# Side-chain variants of a minibinder against a class I SAM-dependent methyltransferase

The binder covers a patch of strands and adjoining loops on a class I SAM-dependent methyltransferase, where nonpolar side chains lie among accessible backbone groups and a few acidic residues. All structures and outcomes described here come from computation, and none has been checked by experiment.

Target sequence: MTLNTLQELYGNIDIYLFDQLLKGRYDDCRKVLDVGCGAGRNLFYFLRNGFDVYGIDPNAEAVKAVQDLSAALAPDNPAINFAVATAENLPFDDAAFDLAICSAVLHFAESPEHFDAMLRSVWRVIKPGGYLFARLASDIGIENLVMDIGEGRYLLPDGSERFLVNKPMLLRYTSELNGQLHEPIKTTNVQNLRCMTTWCVQKL

Starting binder, 73 residues: GEEEMREKLEELKELFKEVDEENPELKQLLKYAEYGLRLYAKSEADGEDEEIIALYRDFFYDKVDEFLEVYNS

Helix 2 of the binder lays Tyr32, Tyr35, Leu39 and Lys42 across the target stretch from Leu145 to Glu161. Helix 3 adds Ile52, Tyr56 and Phe59, extending the footprint to target Leu193. Each candidate is made from and compared with the working design, meaning the best one so far. All mutations are in the binder.

## The helical face over target Leu155

With p.Phe59Pro in helix 3, predicted binding is weaker. Phe59 rests against target Leu155 and Gly159, whereas the proline candidate cannot be placed reliably. Proline removes the aromatic ring and lacks the backbone NH that a helix uses, so both packing and helix shape may suffer.

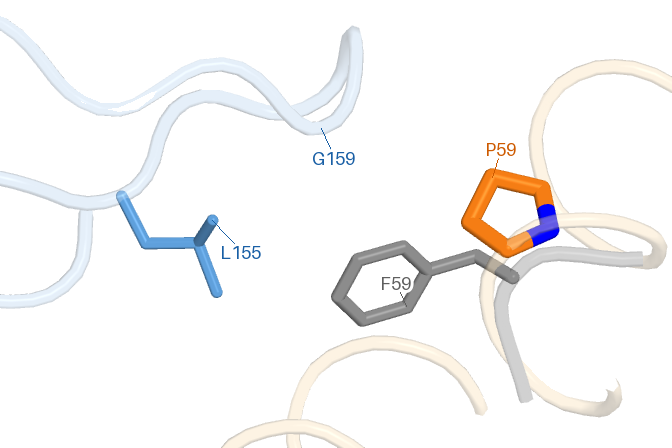
The p.Phe59Pro site with target Leu155 and Gly159, showing the old side chain in gray, the new one in orange and target residues in blue. These views use one predicted model apiece and draw its polar contacts as dashes; only those that persist from model to model count as bonds in the text.

Combining p.Tyr35Pro and p.Lys42Ile in helix 2 is predicted to diminish binding. Tyr35 hydrogen-bonds to the backbone of target Leu145 and Leu155 and nestles against Met147, Leu155 and Leu156, while binder Lys42 leans on target Leu145. No dependable pose emerges. A mid-helix proline is a plausible cause, although the two mutations are not separated.

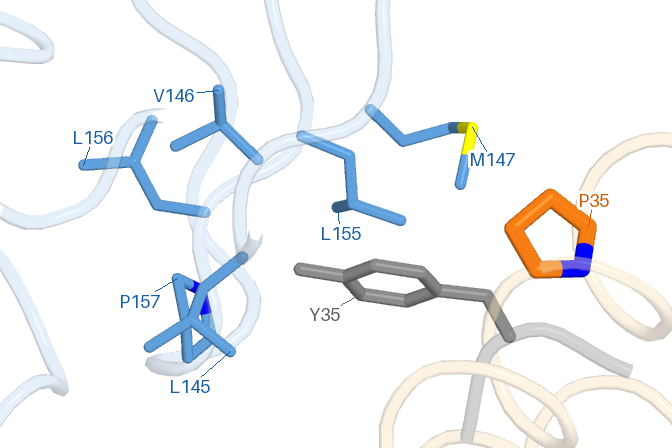
The p.Tyr35Pro site among target residues Leu145 to Met147 and Leu155 to Pro157.

Computed binding goes down when p.Tyr32Gly in helix 2 accompanies p.Leu55Phe in helix 3. Tyr32 covers target Met147, Ile149, Leu155 and Glu161 and hydrogen-bonds to that glutamate; binder Leu55 only grazes target Leu193. The candidate's placement is uncertain. Losing the tyrosine seems the likelier cause, but the added phenylalanine may contribute.

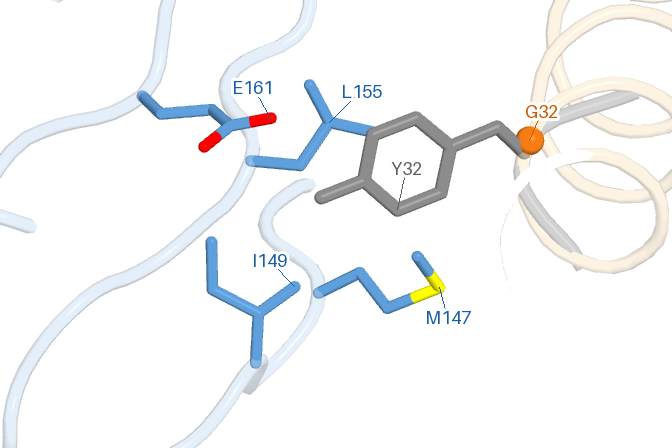
The p.Tyr32Gly variant laid onto the earlier pose, with target Met147, Ile149, Leu155 and Glu161.

## Along helix 2

The mutation p.Ser43Ala is predicted to boost binding. Neither residue keeps a steady contact with the target, so contacts do not explain the gain. Alanine favors helices more than serine does and may steady helix 2. Ala43 enters the working design.

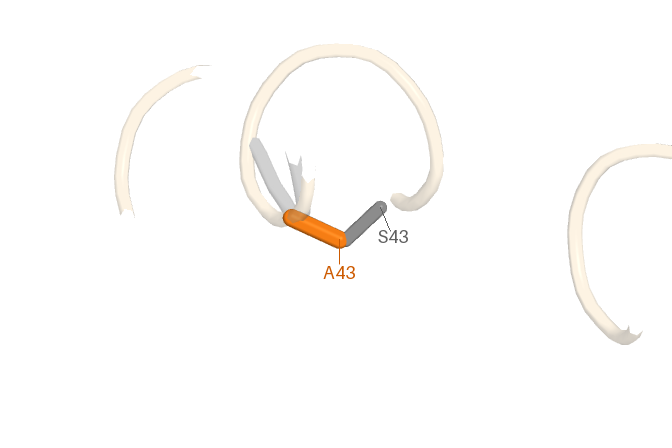
The p.Ser43Ala site, with no target residue near enough to draw.

A candidate carrying p.Tyr32Ala and p.Tyr35Phe is predicted to bind far worse, and it has no trustworthy pose. Alanine removes the ring that spans target Met147, Ile149 and Leu155. Phenylalanine keeps a ring at position 35 but lacks the hydroxyl for hydrogen bonding to the target backbone. The share of each loss is unknown.

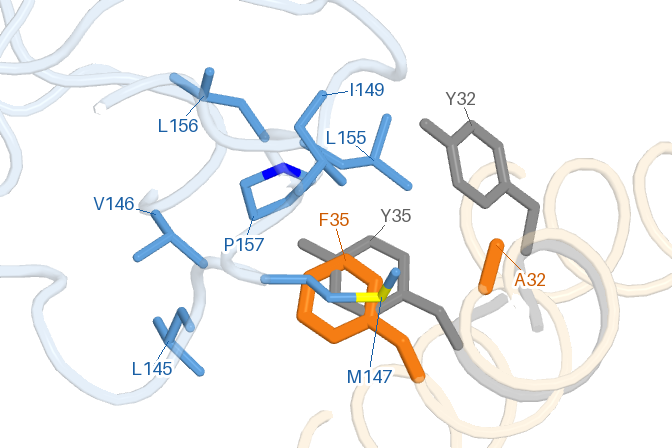
The p.Tyr32Ala and p.Tyr35Phe sites, with target residues including Leu145, Met147, Ile149 and Leu155.

After p.Leu39Thr, computed binding goes down sharply. Leu39 sits against target Pro157, and the threonine candidate finds no convincing placement. Threonine is shorter, more polar and less suited to a helix, so it probably covers the nonpolar proline ring poorly.

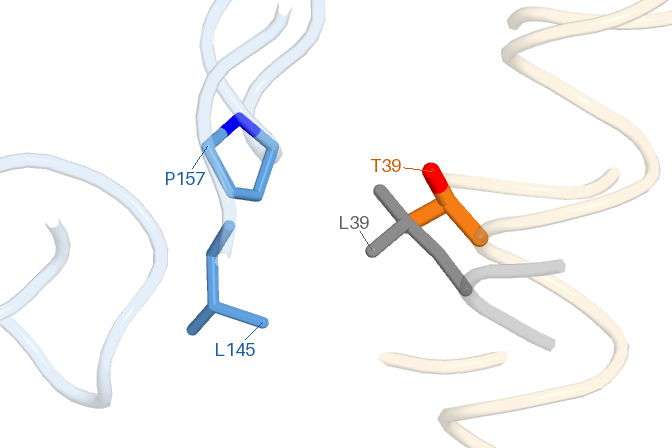
The p.Leu39Thr site beside target Leu145 and Pro157.

## The rim near target Glu161 and Met147

Predicted binding is stronger with p.Gln28Lys in helix 2. Gln28 has no lasting target contact, whereas lysine brushes target Glu161, and binder Lys31 now settles against target Met147. A positive charge near the glutamate may help, although no salt bridge is seen. Lys28 is carried forward.

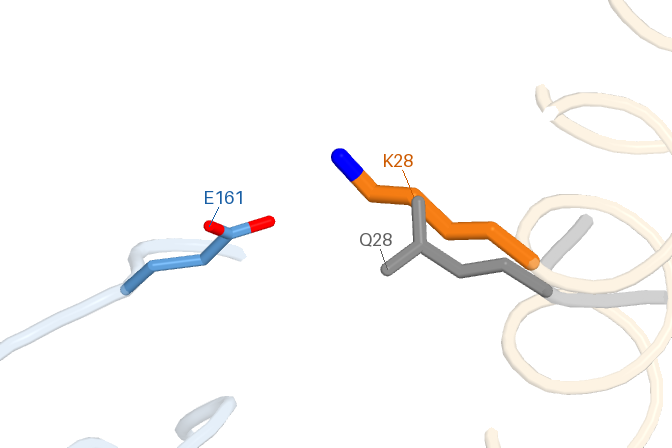
The p.Gln28Lys site with target Glu161.

Together, p.Lys31Glu in helix 2 and p.Leu55Glu in helix 3 are predicted to diminish binding. The binder adopts a different pose, and position 31 loses its contact with target Met147. Position 55, which only skims target Pro157 as leucine, now forms a salt bridge with target Arg135 and touches Thr188, but also lies near the like-charged Asp14. The new pairing apparently does not offset the costs, which cannot be assigned to either mutation alone.

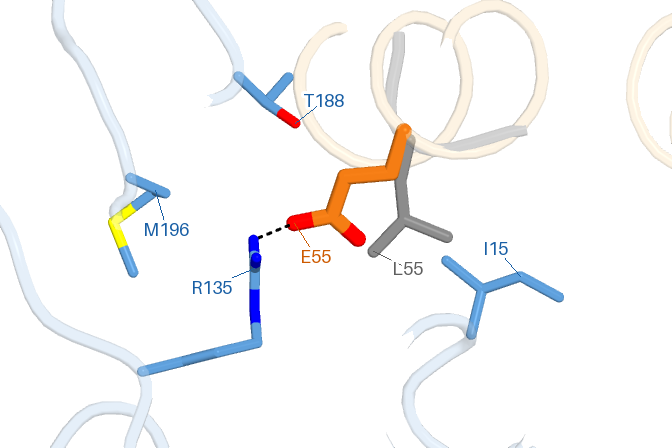
The p.Leu55Glu site, with the old binder laid onto the new pose beside target Ile15, Arg135, Thr188 and Met196.

## The tyrosine pair of helix 2

With p.Tyr32His, predicted binding is much weaker. Histidine still meets target Met147 and Leu155 but gives up Ile149 and Glu161, including the hydrogen bond. Binder Lys31 also loses its hold on target Met147. The smaller ring seems too short to span this site.

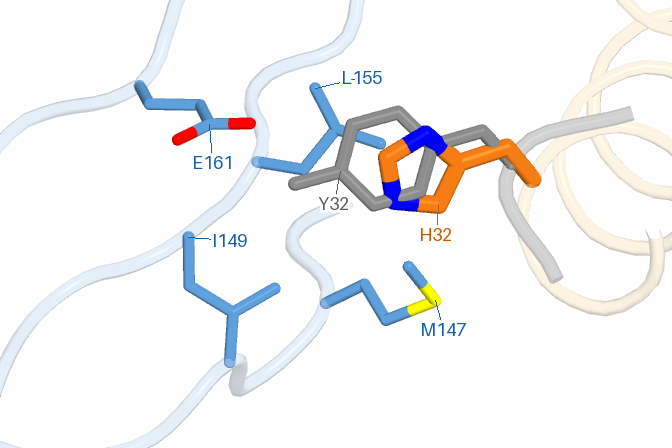
The p.Tyr32His site with target Met147, Ile149, Leu155 and Glu161.

The p.Tyr35Leu candidate is predicted to bind far worse, and its position on the target is unresolved. Leucine is nonpolar but cannot reproduce the tyrosine's hydrogen bonds to the backbone of target Leu145 and Leu155. This suggests that hydrophobic bulk alone is insufficient here.

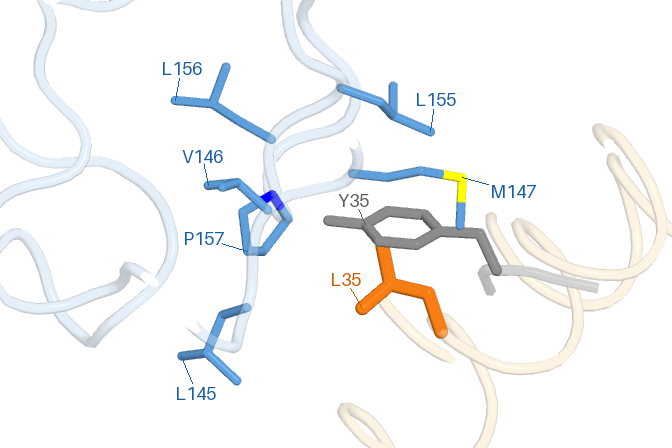
The p.Tyr35Leu site between target segments Leu145 to Met147 and Leu155 to Pro157.

Pairing p.Tyr35Leu with p.Lys42Phe also sends computed binding far down, again without a reliable pose. Phenylalanine could in principle cover target Leu145, where binder Lys42 rests, but it does not rescue a candidate that lacks Tyr35.

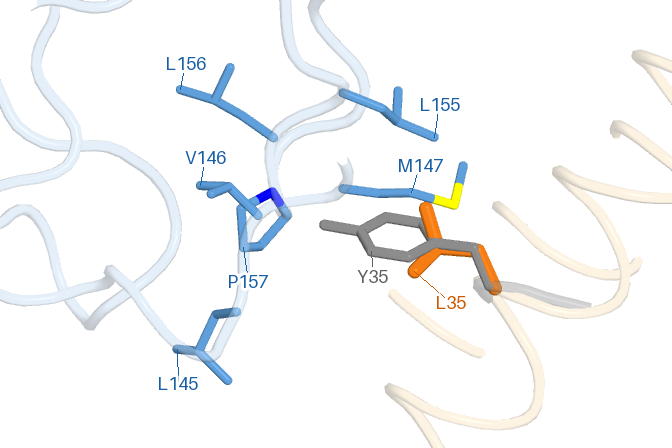
The p.Tyr35Leu site, with the variant laid onto the earlier pose near target Leu145, Met147, Leu155 and Leu156.

The mutation p.Tyr32Ser is predicted to diminish binding greatly. No well-defined complex results. Serine retains a hydroxyl, but probably holds it too close to the helix to reach target Glu161, and it has no ring to cover Met147, Ile149 and Leu155.

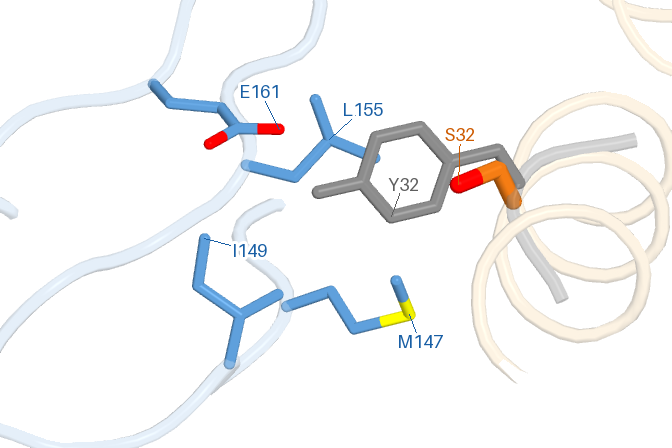
The p.Tyr32Ser site facing target Met147, Ile149, Leu155 and Glu161.

## The edge at target Gln191 and Leu193

Computed binding is essentially unchanged by p.Asp49Glu, in the loop before helix 3. Both acidic residues make only glancing contact with target Gln191, so the extra methylene appears to add little. The working design keeps Asp49.

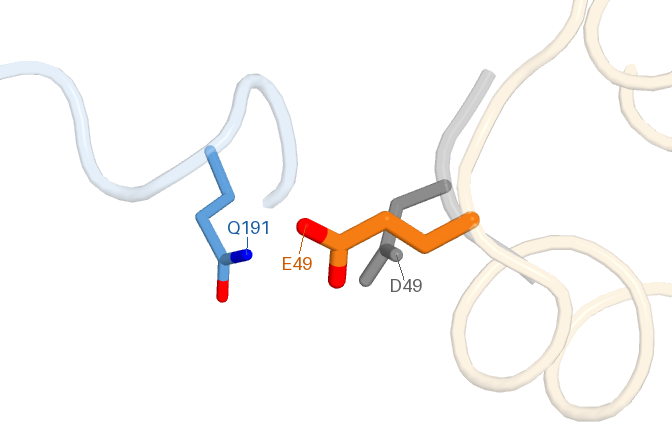
The p.Asp49Glu site with target Gln191.

In helix 3, p.Ile52Phe yields a candidate predicted to bind worse. Both side chains lie against target Gln191 and Leu193, so the contacts offer no explanation. The larger, rigid ring may simply fit less comfortably.

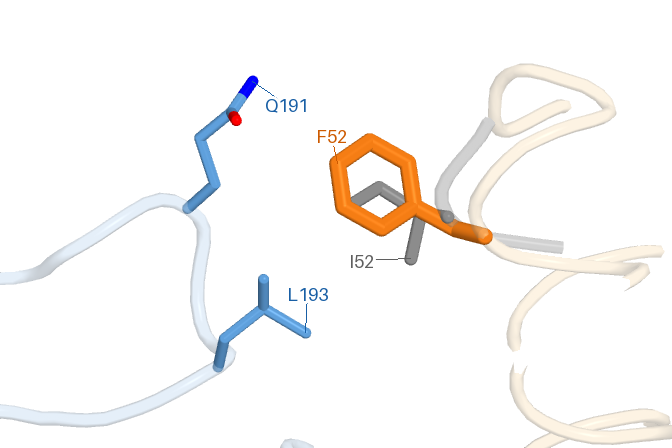
The p.Ile52Phe site next to target Gln191 and Leu193.

## Around target Met147 and Pro157

When p.Lys31Arg in helix 2 comes with p.Tyr56His in helix 3, computed binding goes up. Arginine preserves the contact with target Met147 and adds a hydrogen bond to the backbone of Asp148. Histidine stays on target Pro157 but loses the tyrosine's contact with Leu193. Arginine's long reach and hydrogen-bond donors could explain the gain, though neither mutation is tried alone. Both join the working design.

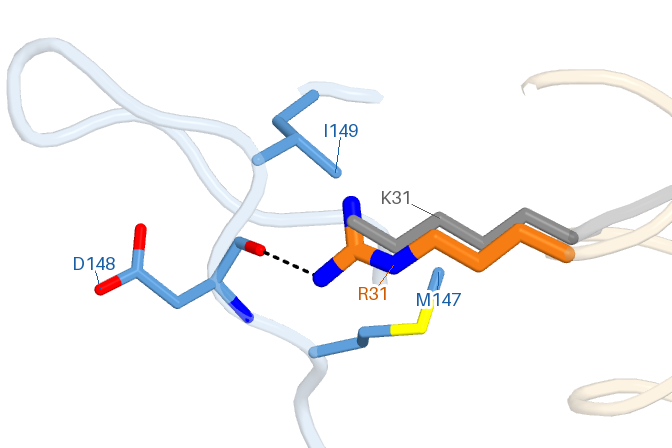
The p.Lys31Arg site with target Met147, Asp148 and Ile149.

With p.Arg38Ile in helix 2, predicted binding stays about level. Arg38 only just reaches target Met147, and isoleucine has no persistent contact, which is consistent with a peripheral position. Arg38 is retained.

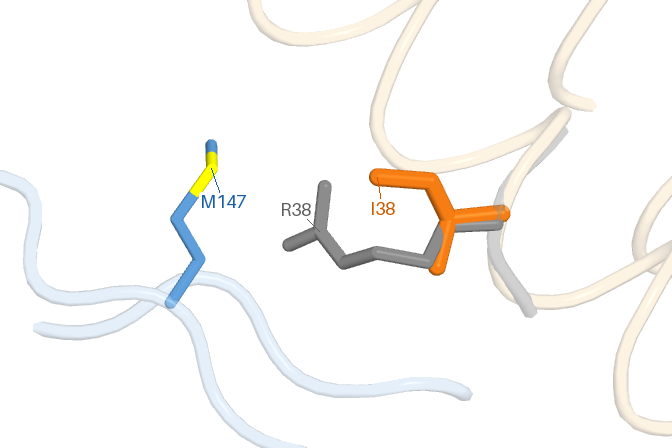
The p.Arg38Ile site near target Met147.

Predicted binding is far weaker after p.Tyr35Met. Methionine lies against target Val146, Met147 and Leu155, but the Leu156 contact and the backbone hydrogen bonds are gone. As with leucine, nonpolar contact seems unable to replace a ring tipped with a hydroxyl.

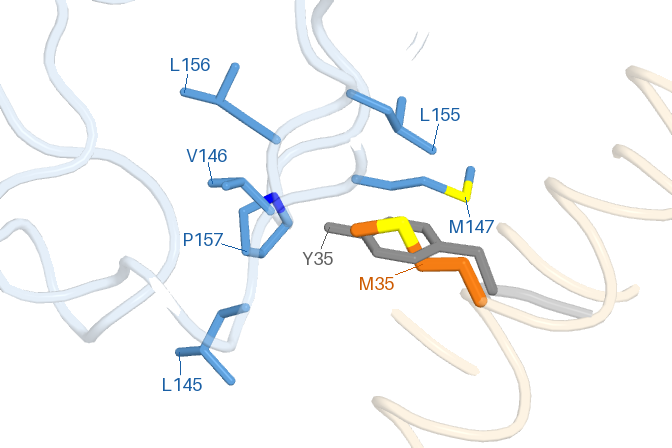
The p.Tyr35Met site amid target Leu145 to Met147 and Leu155 to Pro157.

## The whole interface

The best design overall carries p.Gln28Lys, p.Lys31Arg, p.Ser43Ala and p.Tyr56His. It is predicted to bind far better than the start, and its interface is modelled with confidence.

Final sequence: GEEEMREKLEELKELFKEVDEENPELKKLLRYAEYGLRLYAKAEADGEDEEIIALHRDFFYDKVDEFLEVYNS

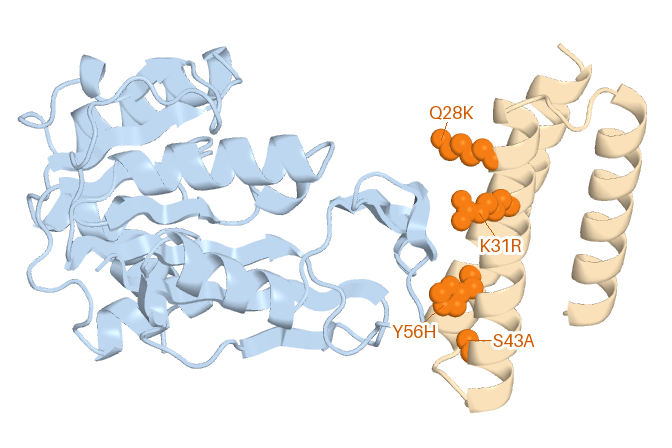
The whole final complex, with the target in pale blue, the binder in pale orange and side chains that differ from the start as orange spheres.

The predictions favor a binder built around two tyrosines, each combining nonpolar packing with hydrogen bonding. Tyr32 spans target Met147, Ile149 and Leu155 to reach Glu161, while Tyr35 ties into the target backbone at Leu145 and Leu155. Around them, the preferred residues are leucine at position 39 over target Pro157, isoleucine at 52 against target Gln191 and Leu193, and phenylalanine at 59 over target Leu155 and Gly159.

At the rim, the models favor positive side chains: Lys28 near target Glu161, and Arg31 at target Met147 and Asp148, the latter assessed only alongside binder His56. Helix-friendly alanine suits position 43, while positions 38 and 49 each tolerate the one substitution tried. The predictions argue against smaller or purely nonpolar replacements for Tyr32 and Tyr35, proline within the contact helices, threonine at 39, phenylalanine at 52, and paired glutamates at 31 and 55.